Interviewer: A glutamate on a target loop sits between antibody arginines, beside a greasy helical patch. The target is an acyl-CoA dehydrogenase family protein from Eubacteriales: MQFTEDQQMIQQLARDFAESELAPIAAEIDQEERIPKEIIEKMAEIGFTALNVPEEYGGPGLDTVCKVLVVSELARQCASTAEVIAVHTLVNDIFLKHGTEAQKQKYLTAAVEGKIGAFALTEAGAGSDAAAAKTKAVV

The starting binder is an antibody Fv, with heavy (HC) and light (LC) chains each numbered sequentially: VH: EVQLVESGGGLVQPGGSLRLSCAASGFYFLLILMHWVRQAPGKGLEWVAGIRALGSRIYYADSVKGRFTISADTSKNTAYLQMNSLRAEDTAVYYCARGPKASSSNFAYWGQGTLVTVSS VL: DIQMTQSPSSLSASVGDRVTITCRASQFVSRYRLAWYQQKPGKAPKLLIYGDFTLASGVPSRFSGSGSGTDFTLTISSLQPEDFATYYCQQYYRPPLTFGQGTKVEIK

Predicted structure:
């Protein structure tokens, strides 16, 4: 499959981030089963918590290929971090498809800022139905 | 840390052209929506243009459409504002700015500004 | 376009005073898409408040925001010497991005 220039650029960004920020600490993350807050903050600043979020809610509105490329490159260095981003992106998609405008304004703003998505679904009252409808992380 | 440094301001005659640069450091540039905001002497803030390098997403204020061109060079981590057909009312301090997160359009980070004076 | 109108245009106040600045939008603005800035002479603006009235990093708790719909308020609960500045509201709900005309807070 031939990637577009934009898709190649986001792939390289994710690769560079993973090599510089994740590789040095991947063993610690996997052993502790927790992502450091500063890594989550860096991912939010770079845009990885907002991949599928439209600009009106604070994100770049990237396509599914871009998401898969980012998750794949993160997974090369740290599977745990890639999983968190994959699940978070899925939660964002649930709000985009099913949320009221008020829910989207509130929860997508929080998601872009790095508030990891499982809590947001519970708070919005979508918890058991949305959480039970697991979606496999895209590879 | 995030740093934004504008350059390229100066004195130019009406009808002239000037190119502003915003050198960015301390962050990954590709997904960030970069903006130009200007402030005429003694006046308020006016948004001018925005760009995200990925996908070349570009926005202009009506007051500059057709005269100004915003661009970005990801290899240099630099945004540009090419200003053509300059008018006296374009006289301002020009700031580059970005939000706290990618594609945000509130402005957490600002450069120091560069003065553009359009005068005979 | 969404026009933002601040009131008052200027005010004089003493240290310790409670200061209130209003910003009225010409049409609906989501409370999650309104920001406030402080600017001192010769300096770039500084973000004070964004999102759901969230204080930006390093901003003292005496600053707060409120409002919804078309009416928004910045409050300084006890004015300090470093708070004498010009304040701007900004909507980022719909393009084009627009600012209020500014409110200058001066020492009495």
């Amino acid at each position: 499959m031939q990637f577009t220039e934009d898709q190649q650029m986001i792939q390289q960004l994710a690769r560079d981030f993973a090599e510089s920020e994740l590789a040095p600490i991947a063993a610690e993350i996997d052993q502790e089963e927790r992502i450091p807050k500063e890594i989550i903050e860096k991912m939010a600043e770079i845009g990885f918590t907002a991949l599928n979020v439209p600009e009106e809610y604070g994100g770049p509105g990237l396509d599914t290929v871009c998401k898969v490329l980012v998750v794949s490159e993160l997974a090369r260095q740290c599977a745990s971090t890639a999983e968190v981003i994959a699940v978070h992106t899925l939660v964002n998609d649930i709000f985009l498809k099913h949320g009221t405008e008020a829910q989207k304004q509130k929860y997508l703003t929080a998601a872009v800022e790095g508030k990891i998505g499982a809590f947001a679904l519970t708070e919005a009252g979508a918890g058991s139905d949305a959480a039970a409808a697991k979606t496999k992380a895209v590879v | 840390e995030v740093q934004l440094v504008e350059s390229g301001g100066g004195l130019v005659q009406p009808g002239g052209s000037l190119r502003l640069s915003c050198a960015a450091s301390g962050f990954y540039f590709l997904l960030i929506l970069m903006h130009w905001v200007r402030q005429a002497p003694g006046k308020g803030l006016e948004w001018v243009a925005g760009i995200r390098a990925l996908g070349s997403r570009i926005y202009y204020a009506d007051s500059v459409k057709g005269r100004f061109t915003i661009s970005a060079d990801t290899s240099k981590n630099t945004a540009y504002l090419q200003m053509n057909s300059l008018r006296a009312e374009d006289t301002a301090v020009y700031y580059c700015a970005r939000g706290p997160k990618a594609s945000s359009s509130n402005f957490a980070y600002w450069g120091q500004g560069t003065l553009v004076t359009v005068s005979s | 376009d969404i026009q933002m109108t601040q009131s008052p245009s200027s005010l004089s106040a003493s240290v310790g005073d409670r200061v209130t600045i209003t910003c009225r939008a010409s049409q609906f603005v989501s409370r999650y898409r309104l920001a406030w800035y402080q600017q001192k002479p010769g300096k770039a603006p500084k973000l004070l408040i964004y999102g759901d009235f969230t204080l930006a990093s390093g901003v003292p708790s005496r600053f707060s925001g409120s409002g919804s719909g078309t009416d928004f308020t910045l409050t300084i609960s006890s004015l300090q010497p470093e708070d004498f500045a010009t304040y701007y509201c900004q909507q980022y709900y719909r393009p084009p991005l627009t600012f209020g005309q500014g409110t200058k807070v001066e020492i009495k």

How do they meet?

Designer: That glutamate is Glu55, paired with HC Arg52 and Arg57. HC Tyr28, Leu30 and Leu31 cover the patch around target Ile10 and Leu13. All structures and binding effects here are computed and would need experimental confirmation. Residues without HC or LC belong to the target.

Interviewer: Could HC Leu54Tyr, in CDR-H2, give a tighter hold?

Designer: No, the predicted hold stays similar, so the start remains the working design. The ring keeps leucine's contacts with Asp6 and Leu62 and adds Ile10 and Cys66. However, HC Arg52 and LC Arg33 lose hydrogen bonds to the target backbone, perhaps cancelling the gain.

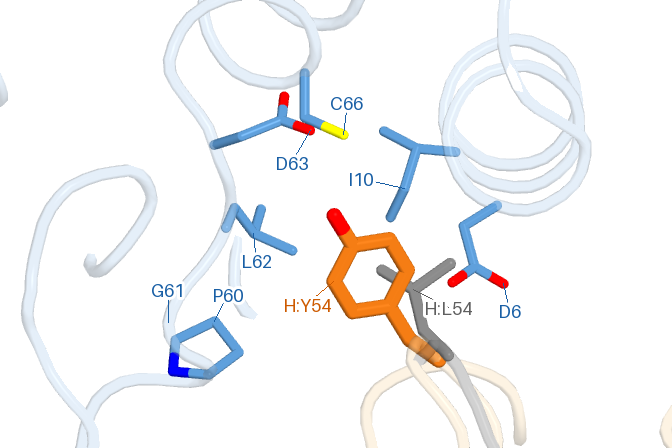
HC Leu54Tyr near Asp6, Ile10, Leu62 and Cys66, with the old side chain gray, the new one orange and target residues blue. The close-ups each come from a single predicted structure, whose polar contacts are dashed; the text goes by what most predictions agree on, which may be fewer bonds.

Interviewer: Does HC Arg52Ser/Arg57Gln/Ser103Ala with LC Ser30Val help or hurt?

Designer: It hurts badly in the prediction. Both CDR-H2 salt bridges to Glu55 vanish, and valine in CDR-L1 cannot keep serine's hydrogen bond to Gln105. HC Ala103, in CDR-H3, still touches Gly59. Lost charge pairing is the likeliest cause, though no mutation is isolated.

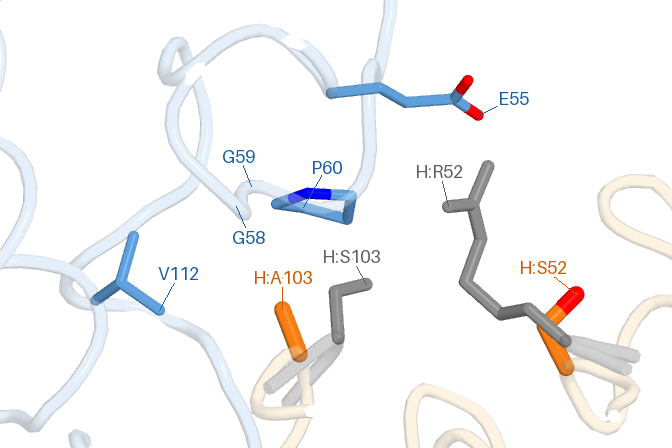
HC Arg52Ser/Ser103Ala near Glu55, Gly59 and Pro60.

Interviewer: Does the CDR-H1 mutant HC Leu30Trp bind more tightly than the working design?

Designer: No, predicted binding is weaker. Leucine lies against Met9, Ile10 and Leu13, while tryptophan misses Ile10. A broad, rigid ring probably fits this helix face less well.

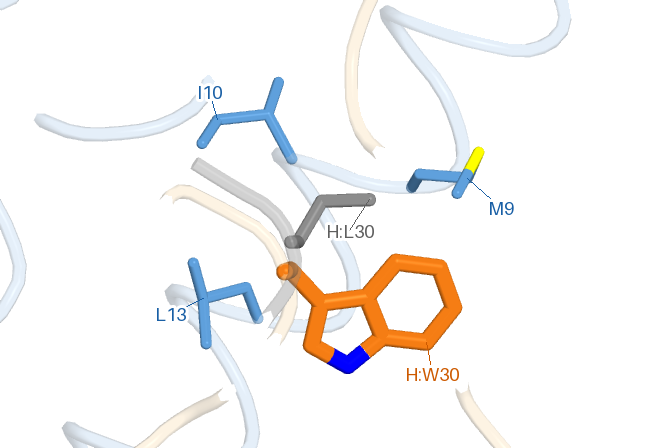
HC Leu30Trp beside Met9, Ile10 and Leu13.

Interviewer: Verdict on HC Ala102Tyr, in CDR-H3?

Designer: Strongly detrimental, as modelled. Alanine only grazes the stretch from Ala44 to Gly47. Tyrosine presses against much of it and reaches Gly59, Pro60 and Val112, but HC Leu31 loses Leu13 and HC Lys101 loses Ala44 and Glu113. The ring seems to displace its neighbours.

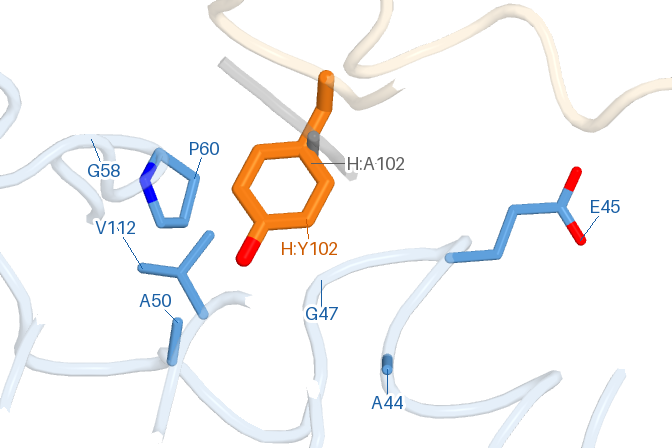
HC Ala102Tyr among Glu45, Gly47, Pro60 and Val112.

Interviewer: Could HC Leu31Arg, in CDR-H1, tighten the hold?

Designer: No, the predicted hold is far looser. Leucine nestles against Ile10, Leu13 and Gly47, whereas the mutant yields no reliable placement on the target. A long, charged side chain presumably suits this snug, nonpolar spot poorly.

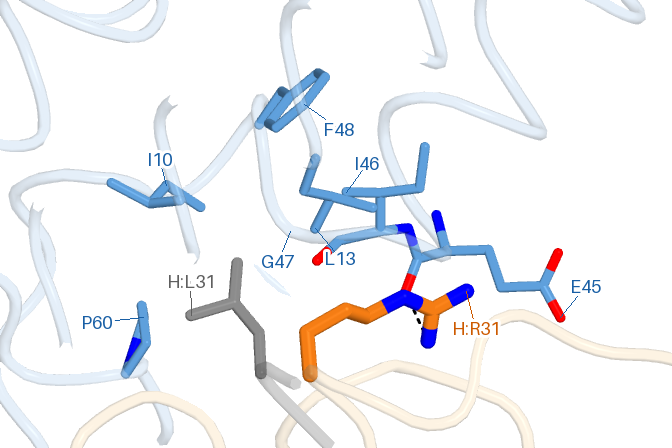
HC Leu31Arg near Ile10, Leu13 and Gly47.

Interviewer: Does HC Leu30Arg/Leu31Ile/Leu54Glu/Gly55Phe help or hurt?

Designer: It is predicted to hurt greatly. The binding mode becomes too uncertain to read new contacts. Charges replace leucines that faced Leu13 and Leu62, HC position 31 changes shape, and a ring replaces the CDR-H2 glycine whose backbone bonded to Asp6. Any of these could contribute.

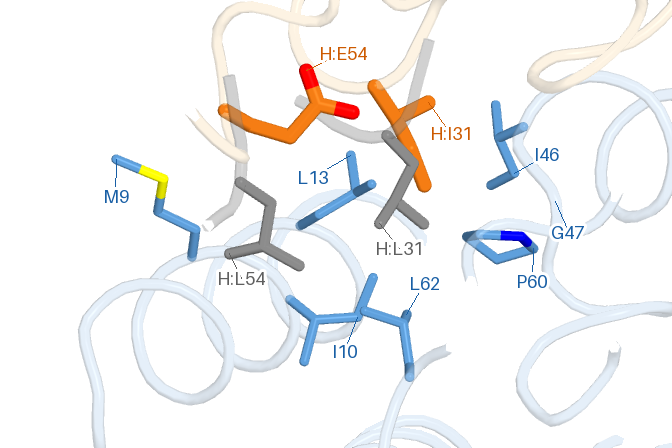
HC Leu31Ile/Leu54Glu near Ile10, Leu13 and Leu62.

Interviewer: Does HC Ala102Phe bind more tightly than the working design?

Designer: No, computed binding is weaker. Phenylalanine reaches the same residues as tyrosine did, and HC Leu31 again loses Leu13. HC Tyr59 also gives up its hydrogen bond to Glu55, although HC Ser103 gains one. With the hydroxyl gone, bulk looks like the shared problem.

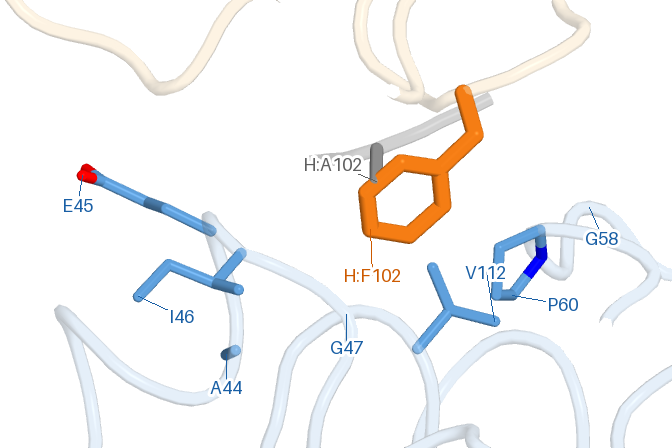
HC Ala102Phe among Glu45, Gly47, Pro60 and Val112.

Interviewer: Verdict on HC Leu33Val/Pro100Val/Ser103Leu with LC Arg31Ile?

Designer: Beneficial by prediction, and this becomes the working design. In CDR-H3, HC Leu103 rests on Pro60 where serine touched Gly59. In CDR-L1, LC Ile31 meets Lys106, while arginine had no lasting partner. HC position 33 stays off the target, and HC position 100 still only brushes Glu45. HC Ser104 gains a hydrogen bond to Glu113, though others to Asp6 and Glu55 go. The new nonpolar contacts plausibly help, but the credit belongs to the group.

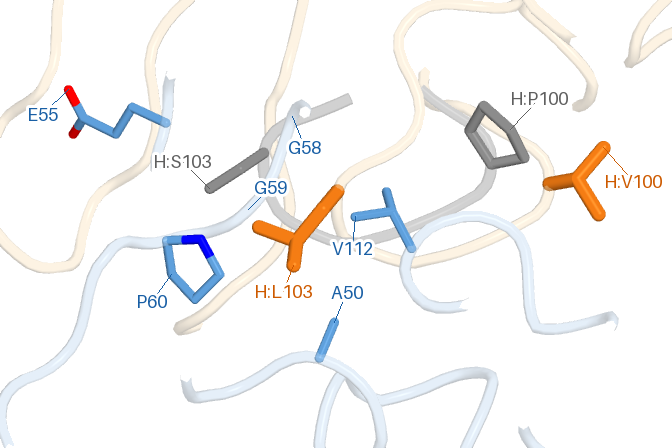
HC Pro100Val/Ser103Leu with Glu55, Gly59 and Pro60.

Interviewer: Could HC Leu31Trp give a tighter hold?

Designer: No, a much looser one is expected. Tryptophan keeps Ile10 and Gly47, spreads to Leu51, Pro60 and Leu62, and bonds to the Ile46 backbone. Yet it leaves Leu13, and HC Leu54 loses Leu62. As with arginine, I infer that it outgrows the space leucine fills.

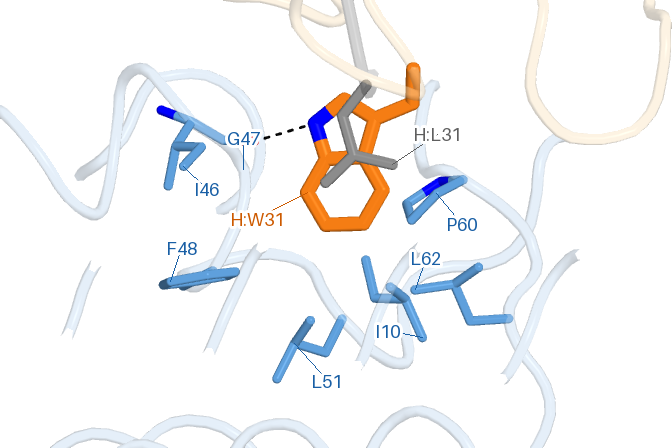
HC Leu31Trp among Ile10, Ile46, Leu51, Pro60 and Leu62.

Interviewer: Does HC Leu54Phe/Val100Lys/Lys101Tyr with LC Arg33Tyr help or hurt?

Designer: Neither, in the prediction, so the working design stands. HC Phe54 adds Ile10. In CDR-H3, HC Lys100 forms a salt bridge with Glu41, and HC Tyr101 keeps lysine's Glu45 and Glu113 contacts while hydrogen bonding to Glu41 and the Glu113 backbone. LC Tyr33 still bonds to Thr109 but lies less closely against it. HC Leu31 loses Gly47, and HC Arg52 no longer leans on Pro60. Gains and losses may balance.

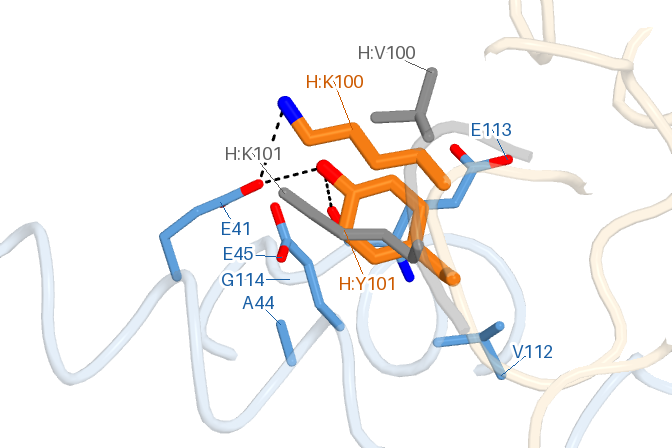
HC Val100Lys/Lys101Tyr near Glu41, Glu45 and Glu113.

Interviewer: Does LC Arg33Tyr alone, in CDR-L1, bind more tightly than the working design?

Designer: No, modelled binding is weaker. Tyrosine keeps the Thr109 hydrogen bond and adds one to the Tyr57 backbone, but loses arginine's snug contact with Thr109. That does not clearly explain the drop. Positive charge may matter near the acidic loop, and the accompanying mutations may have offset its loss before.

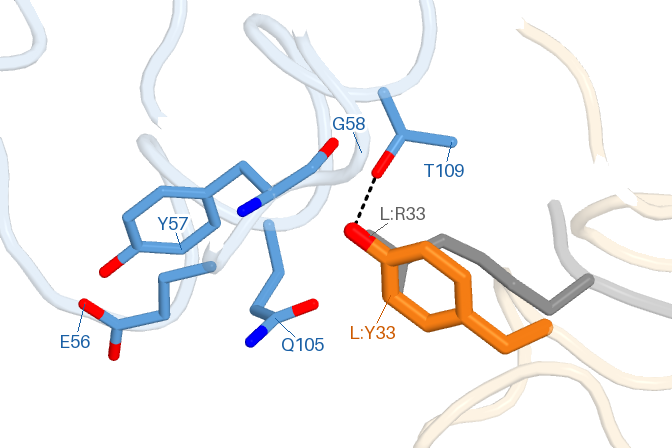
LC Arg33Tyr near Glu56, Tyr57 and Thr109.

Interviewer: Verdict on HC Ile32Thr, in CDR-H1?

Designer: Predicted to be beneficial, so it joins the working design. Neither side chain makes lasting contact with the target, although HC Leu54 now reaches Ile10. The smaller, polar residue might let the loops settle differently, but the contacts give no firm explanation.

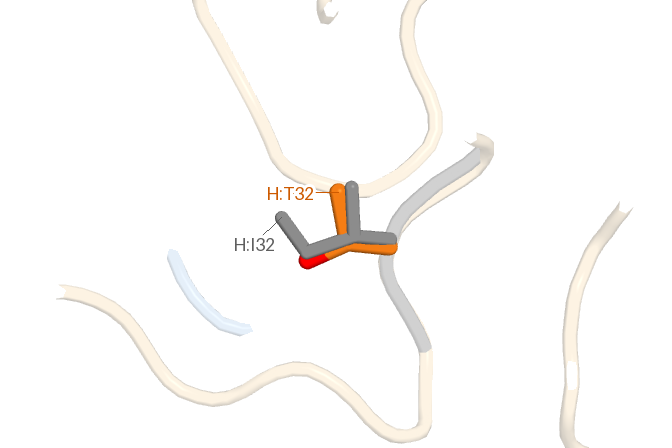
HC Ile32Thr, with no target residue close enough to draw.

Interviewer: Could HC Val100Pro, restoring the starting residue, tighten the hold?

Designer: No, the computed hold stays similar, and valine is kept. Both residues just skim Glu45, while HC Lys101 picks up Ala44. This suggests valine contributed little to the earlier group's gain.

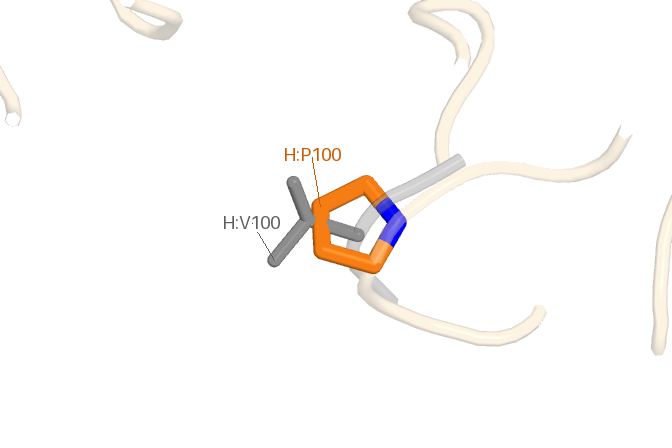
HC Val100Pro, with no target residue near enough to show.

Interviewer: Does HC Asn106Ile, in CDR-H3, help or hurt?

Designer: It hurts severely in the model. Either residue hardly reaches Glu113, yet HC Tyr28 loses a hydrogen bond to Glu21, LC Arg33 loses its bond to Thr109, and LC Ile31 leaves Lys106. Such scattered losses suggest that asparagine supports the loop's shape, and with it the binder's seating.

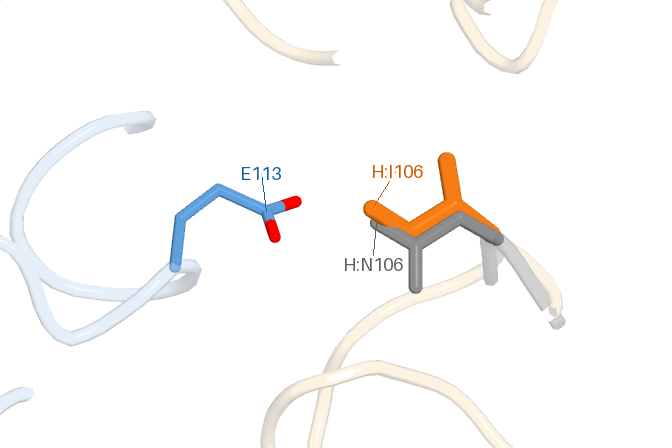
HC Asn106Ile near Glu113.

Interviewer: Does HC Ala102Arg bind more tightly than the working design?

Designer: No, predicted binding is far weaker. Arginine keeps alanine's Ile46 contact and its backbone hydrogen bond with Glu45, and even adds a salt bridge to Glu45. But HC Tyr28 loses Phe17 and Glu21, and HC Leu30 loses Ile10. Like the rings, a large side chain here appears to unseat CDR-H1.

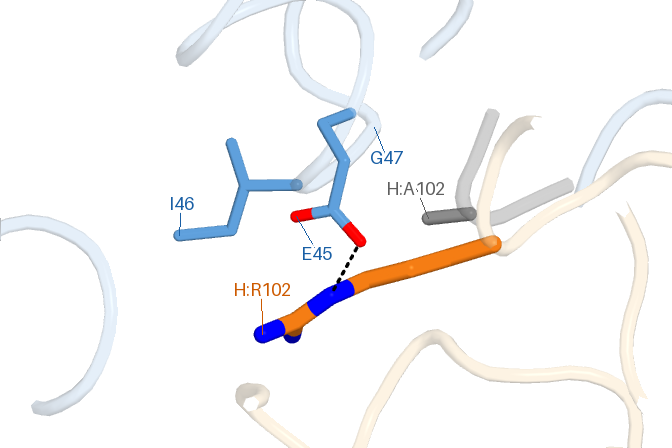
HC Ala102Arg beside Glu45, Ile46 and Gly47.

Interviewer: Which design comes out best?

Designer: The one carrying HC Ile32Thr/Leu33Val/Pro100Val/Ser103Leu and LC Arg31Ile. It is predicted to bind far better than the start, with a confidently modelled interface. Its sequence is: VH: EVQLVESGGGLVQPGGSLRLSCAASGFYFLLTVMHWVRQAPGKGLEWVAGIRALGSRIYYADSVKGRFTISADTSKNTAYLQMNSLRAEDTAVYYCARGVKALSSNFAYWGQGTLVTVSS VL: DIQMTQSPSSLSASVGDRVTITCRASQFVSIYRLAWYQQKPGKAPKLLIYGDFTLASGVPSRFSGSGSGTDFTLTISSLQPEDFATYYCQQYYRPPLTFGQGTKVEIK

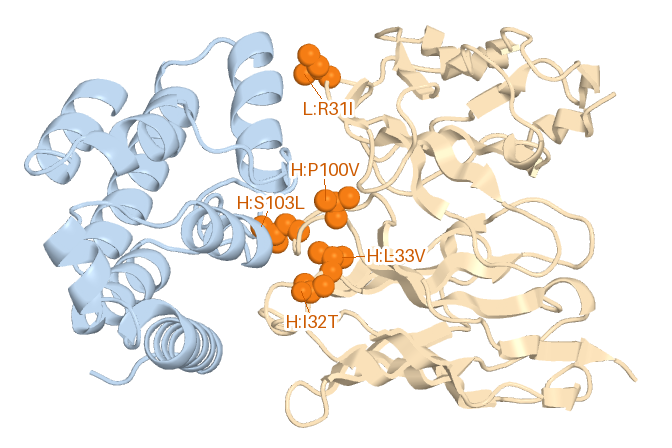
The final complex, with the target pale blue, the binder pale orange and side chains differing from the start as orange spheres.

Interviewer: What does this target want from a binder?

Designer: The predictions favor leucines at HC positions 30 and 31 against Ile10 and Leu13, alongside HC Tyr28, which was never varied. They favor a small residue at HC position 102, whose backbone pairs with Glu45. HC position 54 tolerates a ring without clear gain.

Around that core, they favor keeping HC Arg52 and Arg57 on Glu55, although those were changed only in a group, and LC Arg33 by Thr109. HC Leu103 on Pro60 and LC Ile31 on Lys106 also belong to a favored group. HC Thr32 and Asn106 are preferred despite making little or no direct contact.

They argue against tryptophan at HC position 30, bulk or charge at HC positions 31 and 102, and any new contact that pulls CDR-H1 off its nonpolar patch.